# Substitutions in a minibinder against a Leptospira HicA family toxin

The target was a type II toxin-antitoxin system HicA family toxin from Leptospira.

Target sequence: MSSFNTKEMMSSLVRKGFVEQPARDHHFYFFYYKGKKTNIFTKISHGSDYKEYRDRLFSSVKKQLRFKTNEDLKKFSECTFTEEQYIKLLQEEGLIENDENSSLDPSH

Starting binder sequence: QKKEYLSRSEYLELISDIMKMIFSLIREAEDDDDSEEVIYYIREMIEWIRELLEDLEELEKKEKKKKKKKQ

All structures and effects on binding were predicted by computation, and none was measured.

## Helix 1 and the N-terminal loop

The Glu10→Arg/Asp17→Leu variant was predicted to bind the target worse than the starting design, and was set aside. Both positions lay in binder helix 1. Glu10 had only grazed target Gln21, whereas Asp17 had rested against target Phe30 and Phe41 and formed a salt bridge with target Lys37. The substitutions removed two negative charges and added a positive one, which may have suited this basic surface poorly, but the variant could not be placed reliably enough to tell.

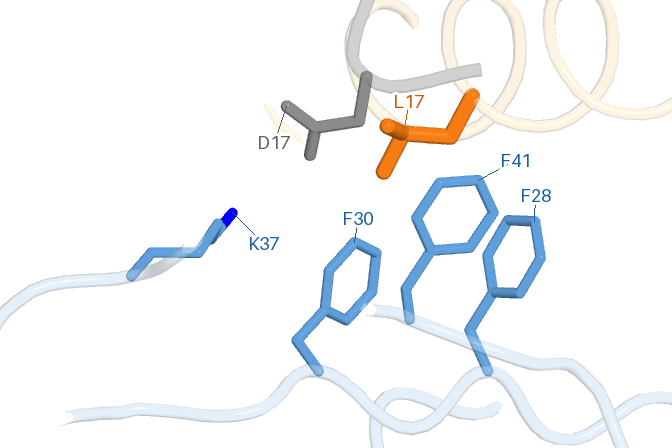
Asp17→Leu beside target Phe28, Phe30, Lys37 and Phe41, with the old side chain gray, the new one orange and target residues blue. These views use one predicted model apiece and draw its polar contacts as dashes; the text goes by what most predictions agree on, which may be fewer bonds.

The Leu14→Ala/Tyr40→Phe/Glu51→Gln variant was expected to bind far less strongly, and was dropped. Leu14 had covered target Gln21, Phe28 and Phe30. In helix 2, Tyr40 had lain against target Arg56, and Glu51 had hydrogen-bonded to target His26. Alanine would leave the aromatic patch less well covered, a plausible cost, although no dependable pose emerged and the three effects could not be separated.

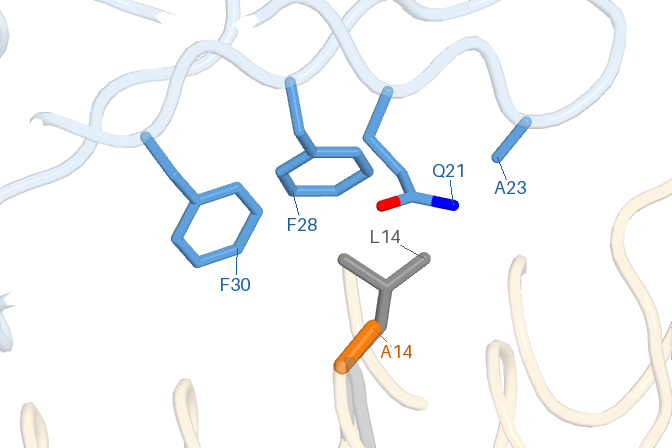
Leu14→Ala, with the variant laid onto the earlier pose, near target Gln21, Ala23, Phe28 and Phe30.

For Glu4→Gly, the predicted change in binding was an increase, and this became the best design so far. Position 4, in the binder's N-terminal loop, only brushed target Arg24 before and after. Salt bridges from binder Lys3 to target Asp25 and from binder Glu58 to target Arg24 disappeared. The contacts did not explain the gain, though glycine may have let the loop settle more easily.

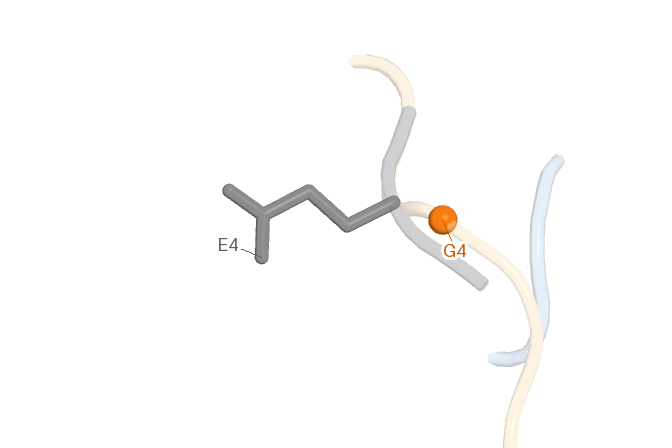
Glu4→Gly, with no target residue near enough to be drawn.

The Asp17→Ala variant was modelled to bind about as well as the best design so far, and Asp17 was retained. Alanine still met target Phe30 and Phe41 but lost the salt bridge to target Lys37, while binder Glu58 paired again with target Arg24. The Lys37 bridge thus seemed dispensable, so its loss alone was unlikely to explain the earlier Glu10→Arg/Asp17→Leu result.

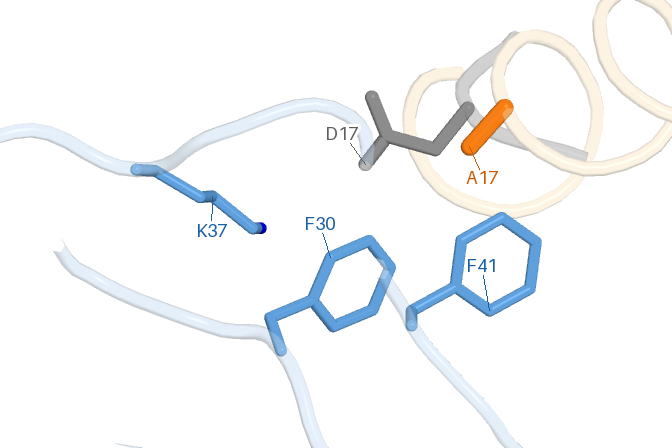
Asp17→Ala beside target Phe30, Lys37 and Phe41.

## The contact faces of the two helices

The Leu6→Ser/Asp33→Gln/Tyr41→Ser variant was predicted to bind far more strongly, and all three substitutions were carried forward. In helix 2, Tyr41 had spread across target Ser59, Ser60 and Lys63. The smaller Ser41 instead hydrogen-bonded to target Ser60 and Gln64, and may have allowed a closer approach to that target helix. New contacts joined binder Tyr11 to target Ala23, binder Leu25 to target Arg66 and binder Glu37 to target Ser59.

In the loop, Ser6 gave up leucine's contact with target Ala23, and binder Tyr5 left target Arg24. Position 33 made no lasting contact in either form. Ser41 was therefore the likeliest contributor, but it was not tested alone.

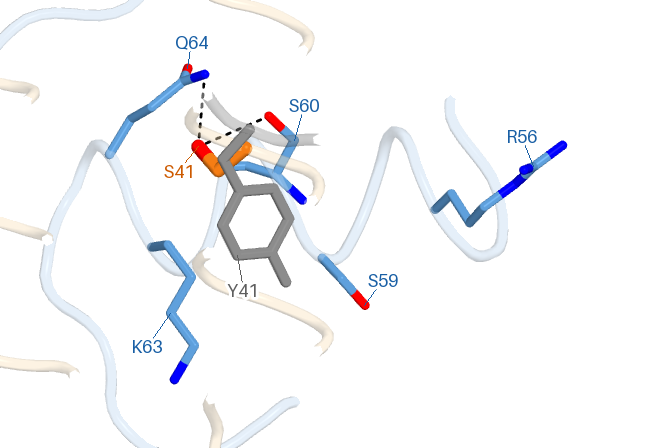
Tyr41→Ser among target Arg56, Ser59, Ser60, Lys63 and Gln64.

For Lys20→Leu/Met21→Lys, essentially no change in binding was predicted, and the pair was not adopted. Position 20 in helix 1 remained at the fringe, near target Asn39. Lys21 preserved methionine's contacts with target Phe41 and Gln64 and added hydrogen bonds to the backbone of target Asn39 and Gln64, while binder Leu25 lost contact with target Arg66. Lysine's long hydrocarbon stem apparently stood in for methionine.

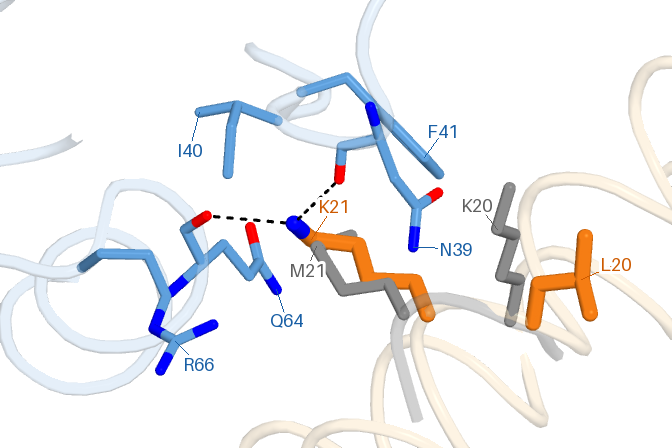
Met21→Lys and Lys20→Leu near target Asn39, Ile40, Phe41, Gln64 and Arg66.

The Val38→Glu/Trp48→Thr variant was predicted to bind the target far worse, and was discarded. Trp48, in helix 2, had spanned target Phe28, Thr42, Lys43 and Gln64, whereas threonine reached only Phe28 and Lys43. Glu38 kept valine's contact with target Lys63 and added a salt bridge to it. Outlying contacts with target Ala23, His26 and Arg66 were lost. Removal of the broad indole ring probably outweighed the new charge pair.

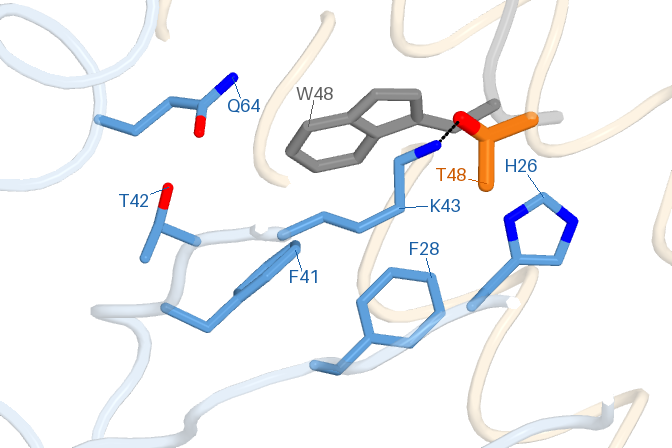
Trp48→Thr among target His26, Phe28, Phe41, Thr42, Lys43 and Gln64.

The Leu25→Glu/Met45→Ile/Trp48→Asp variant was also expected to bind far less strongly, and was not kept. Leu25 had leaned on target Lys63 and Arg66, and Met45 had only skimmed target Gln64. No reliable pose was obtained. Aspartate at position 48 would replace a large ring with a small charged group beside target Phe28, which fitted a need for nonpolar bulk there, although the other substitutions may have contributed.

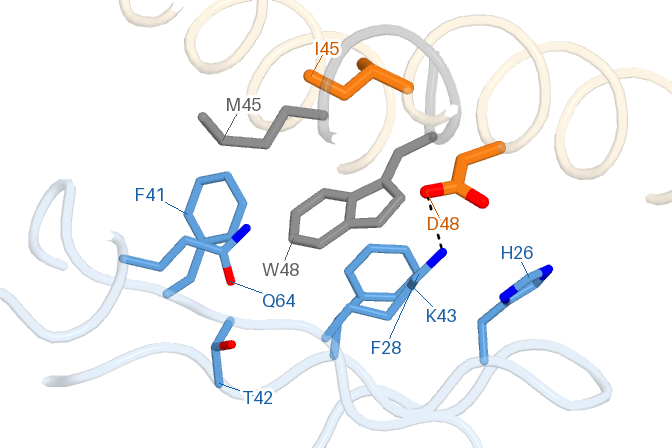
Trp48→Asp and Met45→Ile near target His26, Phe28, Phe41, Thr42, Lys43 and Gln64.

Computed binding was about unchanged for Lys20→Arg/Asp34→His, and the best design so far stood. Arg20, like lysine, hardly reached target Asn39. His34, early in helix 2, lost aspartate's salt bridge with target Lys63. Elsewhere, binder Tyr5 gained a hydrogen bond to target Gln21 and binder Met21 met target Ile40. The lost bridge was either minor or offset by these additions.

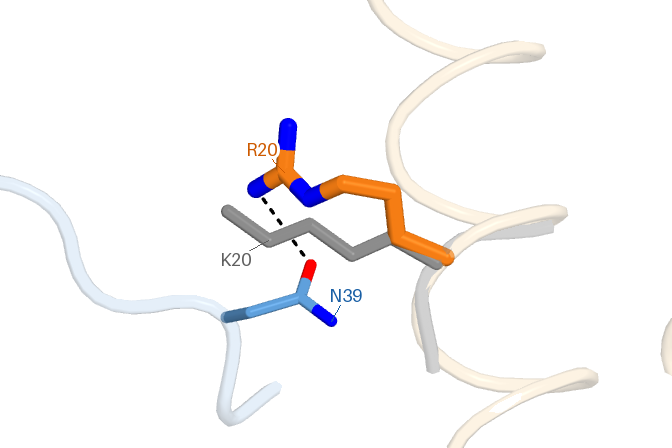
Lys20→Arg beside target Asn39.

## The flanks of the interface

The Lys3→Arg/Gly4→Leu/Leu52→Phe variant was predicted to bind about as well, and was not carried forward. Lys3 had scarcely met target Pro22, whereas Arg3 lay against it and formed a backbone hydrogen bond with target Arg24. Position 4 stayed marginal. In helix 2, Phe52 extended leucine's contact with target Phe28 to target Ala23 and Arg24. However, binder Leu14 and Ile18 lost Phe28, and binder Tyr11 lost Ala23. The larger ring may simply have taken over surface that helix 1 had covered.

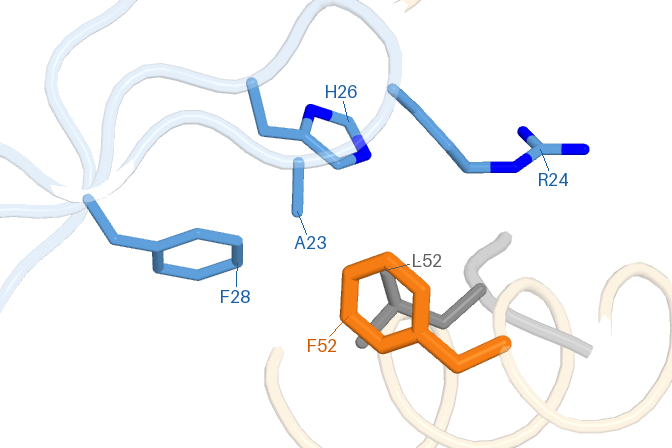
Leu52→Phe beside target Ala23, Arg24, His26 and Phe28.

The Glu37→Tyr/Met45→Leu variant was modelled to bind far less strongly, and was dropped. Glu37, in helix 2, had hydrogen-bonded to target Ser59 and formed salt bridges with target Lys62 and Lys63. The binder now adopted a different pose, with Tyr37 against target Lys63 and hydrogen-bonded to target Arg66, and Leu45 against target Phe41. Losing the acid beside the lysines, or introducing a branched side chain at position 45, could have disfavored the earlier arrangement.

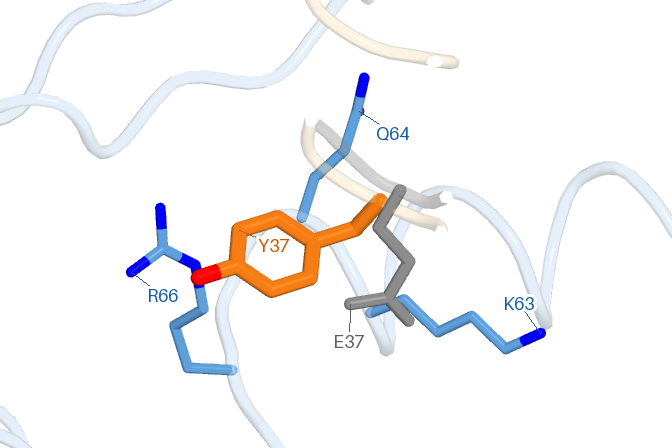
Glu37→Tyr, with the old binder laid onto the new pose, near target Lys63, Gln64 and Arg66.

For Lys3→Ala/Ile18→Leu/Tyr40→Trp, the predicted change was a large decrease in binding, and none of the substitutions was kept. Ala3 lost only a marginal contact. Ile18 had bridged target Phe28 and Phe41, but leucine reached only Phe41. Trp40 retained tyrosine's contact with target Arg56 but not with target Ser60, and binder Trp48 lost target Thr42. These modest losses suggested sensitivity to side-chain shape, without identifying which position was responsible.

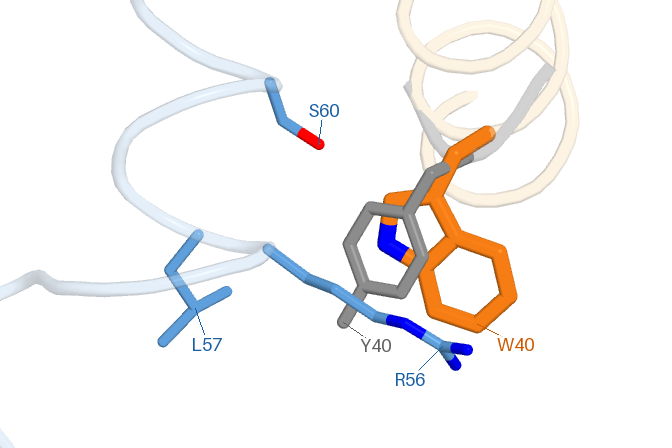
Tyr40→Trp beside target Arg56, Leu57 and Ser60.

The Glu28→Asp/Glu51→Thr variant was predicted to bind the target better, and became the best design so far. Late in helix 1, Glu28 had only glanced off target Arg66, whereas the shorter Asp28 formed a salt bridge with it. Thr51 largely withdrew from target His26. Binder Tyr5 gained a hydrogen bond to target Gln21, while target Lys63 lost its bridge to binder Glu37 and its contact with binder Val38. A better-placed carboxylate at position 28 was a reasonable explanation, though neither substitution was isolated.

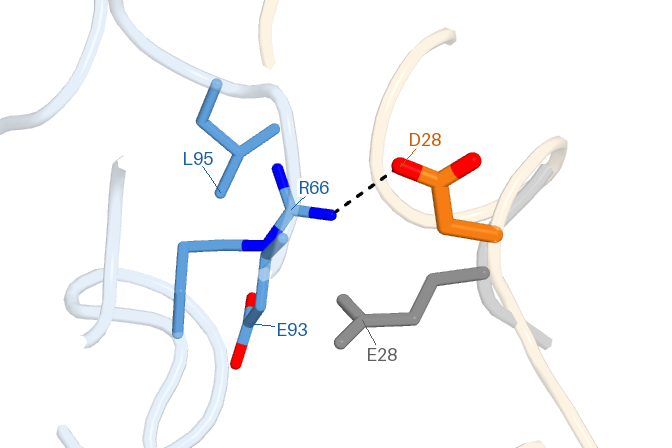
Glu28→Asp near target Arg66, Glu93 and Leu95.

## Around binder positions 40 and 41

The Ser41→Tyr/Arg43→Asp variant was expected to bind far less strongly, and was set aside. Position 43 had no persistent target contact with either side chain. Ser41 had hydrogen-bonded to target Ser60 and Gln64. In a changed pose, Tyr41 lay against target Lys43, Tyr53 and Leu57 and hydrogen-bonded to target Gln64 and the Lys43 backbone. The ring probably could not fit the close approach that serine allowed.

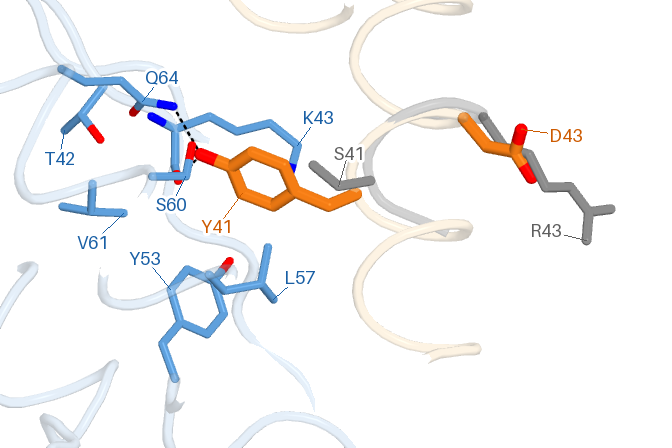
Ser41→Tyr and Arg43→Asp, with the old binder laid onto the new pose, near target Thr42, Lys43, Tyr53, Leu57, Ser60, Val61 and Gln64.

A large decrease in binding was likewise computed for Ser41→Tyr/Glu54→Asp/Lys62→Phe, which was not retained. Further along helix 2, Glu54 had made no stable contact, and Lys62 had sat near the like-charged target Arg24. Any benefit from removing that repulsion was not apparent, and the binder could not be positioned with confidence. Loss of the small hydrogen-bonding Ser41 was again a plausible cause.

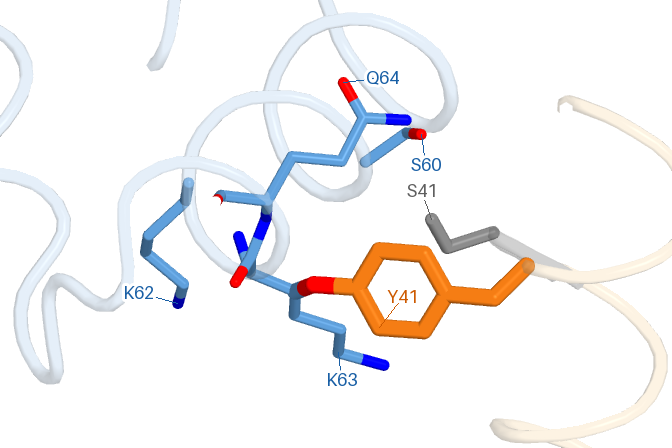
Ser41→Tyr near target Ser60, Lys62, Lys63 and Gln64.

The Tyr40→Glu/Ser41→Tyr variant was predicted to bind the target far worse, and was discarded. The pose changed, and position 40 moved from target Arg56 to target Tyr50. Tyr41 again lay against target Lys43, Tyr53 and Leu57. Tyrosine had been accommodated at position 41 in the starting design, but its return with three different sets of substitutions consistently favored serine in this background.

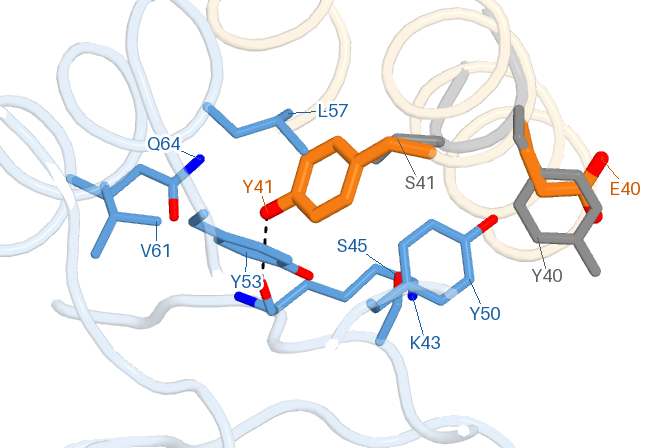
Ser41→Tyr and Tyr40→Glu, with the old binder laid onto the new pose, near target Lys43, Ser45, Tyr50, Tyr53, Leu57, Val61 and Gln64.

The Gln1→Asn/Tyr5→Phe/Tyr40→Glu variant was modelled to bind less strongly, and was not adopted. Position 1 stayed clear of the target. Tyr5 had contacted target Gln21 and Ala23, hydrogen-bonded to Gln21 and made a backbone hydrogen bond with target Pro22. Phe5 kept none of these, suggesting that the hydroxyl helped anchor the loop. Glu40 remained against target Arg56, and binder Glu37 regained its bridge to target Lys63, but binder Ser41 lost its hydrogen bond to target Ser60. The decline could have arisen at either position 5 or 40.

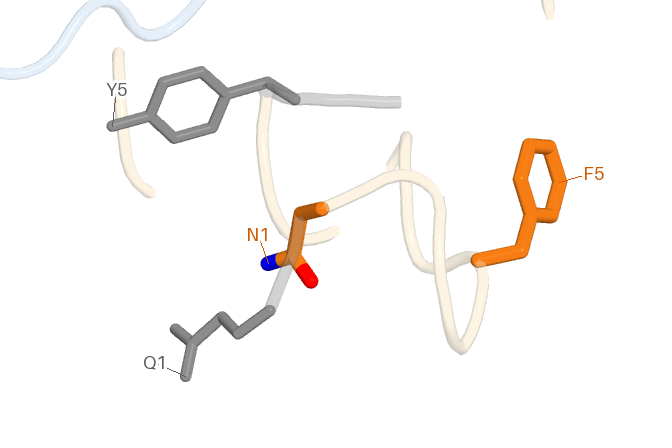
Tyr5→Phe and Gln1→Asn, with the old binder laid onto the new pose and no target residue near enough to be drawn.

## The overall best design and the target's preferences

The overall best design carried Glu4→Gly/Leu6→Ser/Glu28→Asp/Asp33→Gln/Tyr41→Ser/Glu51→Thr. It was predicted to bind far better than the starting design, with a confidently modelled interface.

Its sequence was: QKKGYSSRSEYLELISDIMKMIFSLIRDAEDDQDSEEVIYSIREMIEWIRTLLEDLEELEKKEKKKKKKKQ

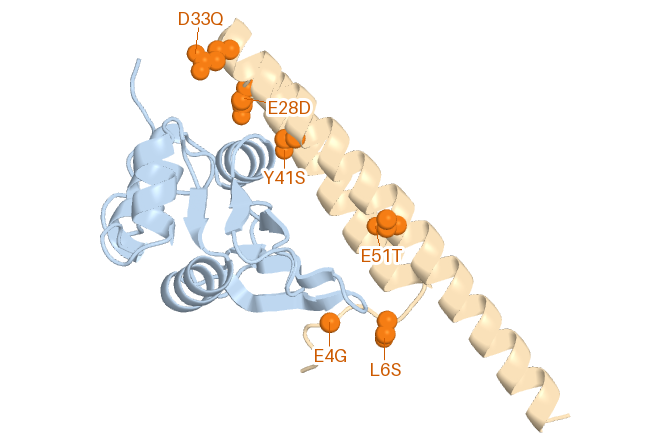
The whole final complex, with the target pale blue, the binder pale orange and side chains that differ from the start shown as orange spheres.

The predictions favored nonpolar cover over target Phe28, Phe30 and Phe41, supplied by binder Leu14, Ile18, Met21 and Leu52, with the large ring of Trp48 reaching from Phe28 to target Lys43 and Gln64. Facing target Ser60 and Gln64, they favored a small hydrogen-bonding serine at binder position 41, alongside Glu44. At the edges, the best design used binder Tyr5 against target Gln21 and binder Tyr40 against target Arg56, and paired binder Asp28 and Glu37 with target Arg66 and Lys62.

Variation appeared tolerable at binder positions 20 and 34, as did Ala17, Lys21 and Phe52, and additional contacts did not reliably improve predicted binding. Since most substitutions were tested in groups, the features to avoid remained inferences: a bulky ring at binder position 41, small side chains at 14 or 48, altered shapes at 18, 40 or 45, and loss of the Glu37 charge or the Tyr5 hydroxyl.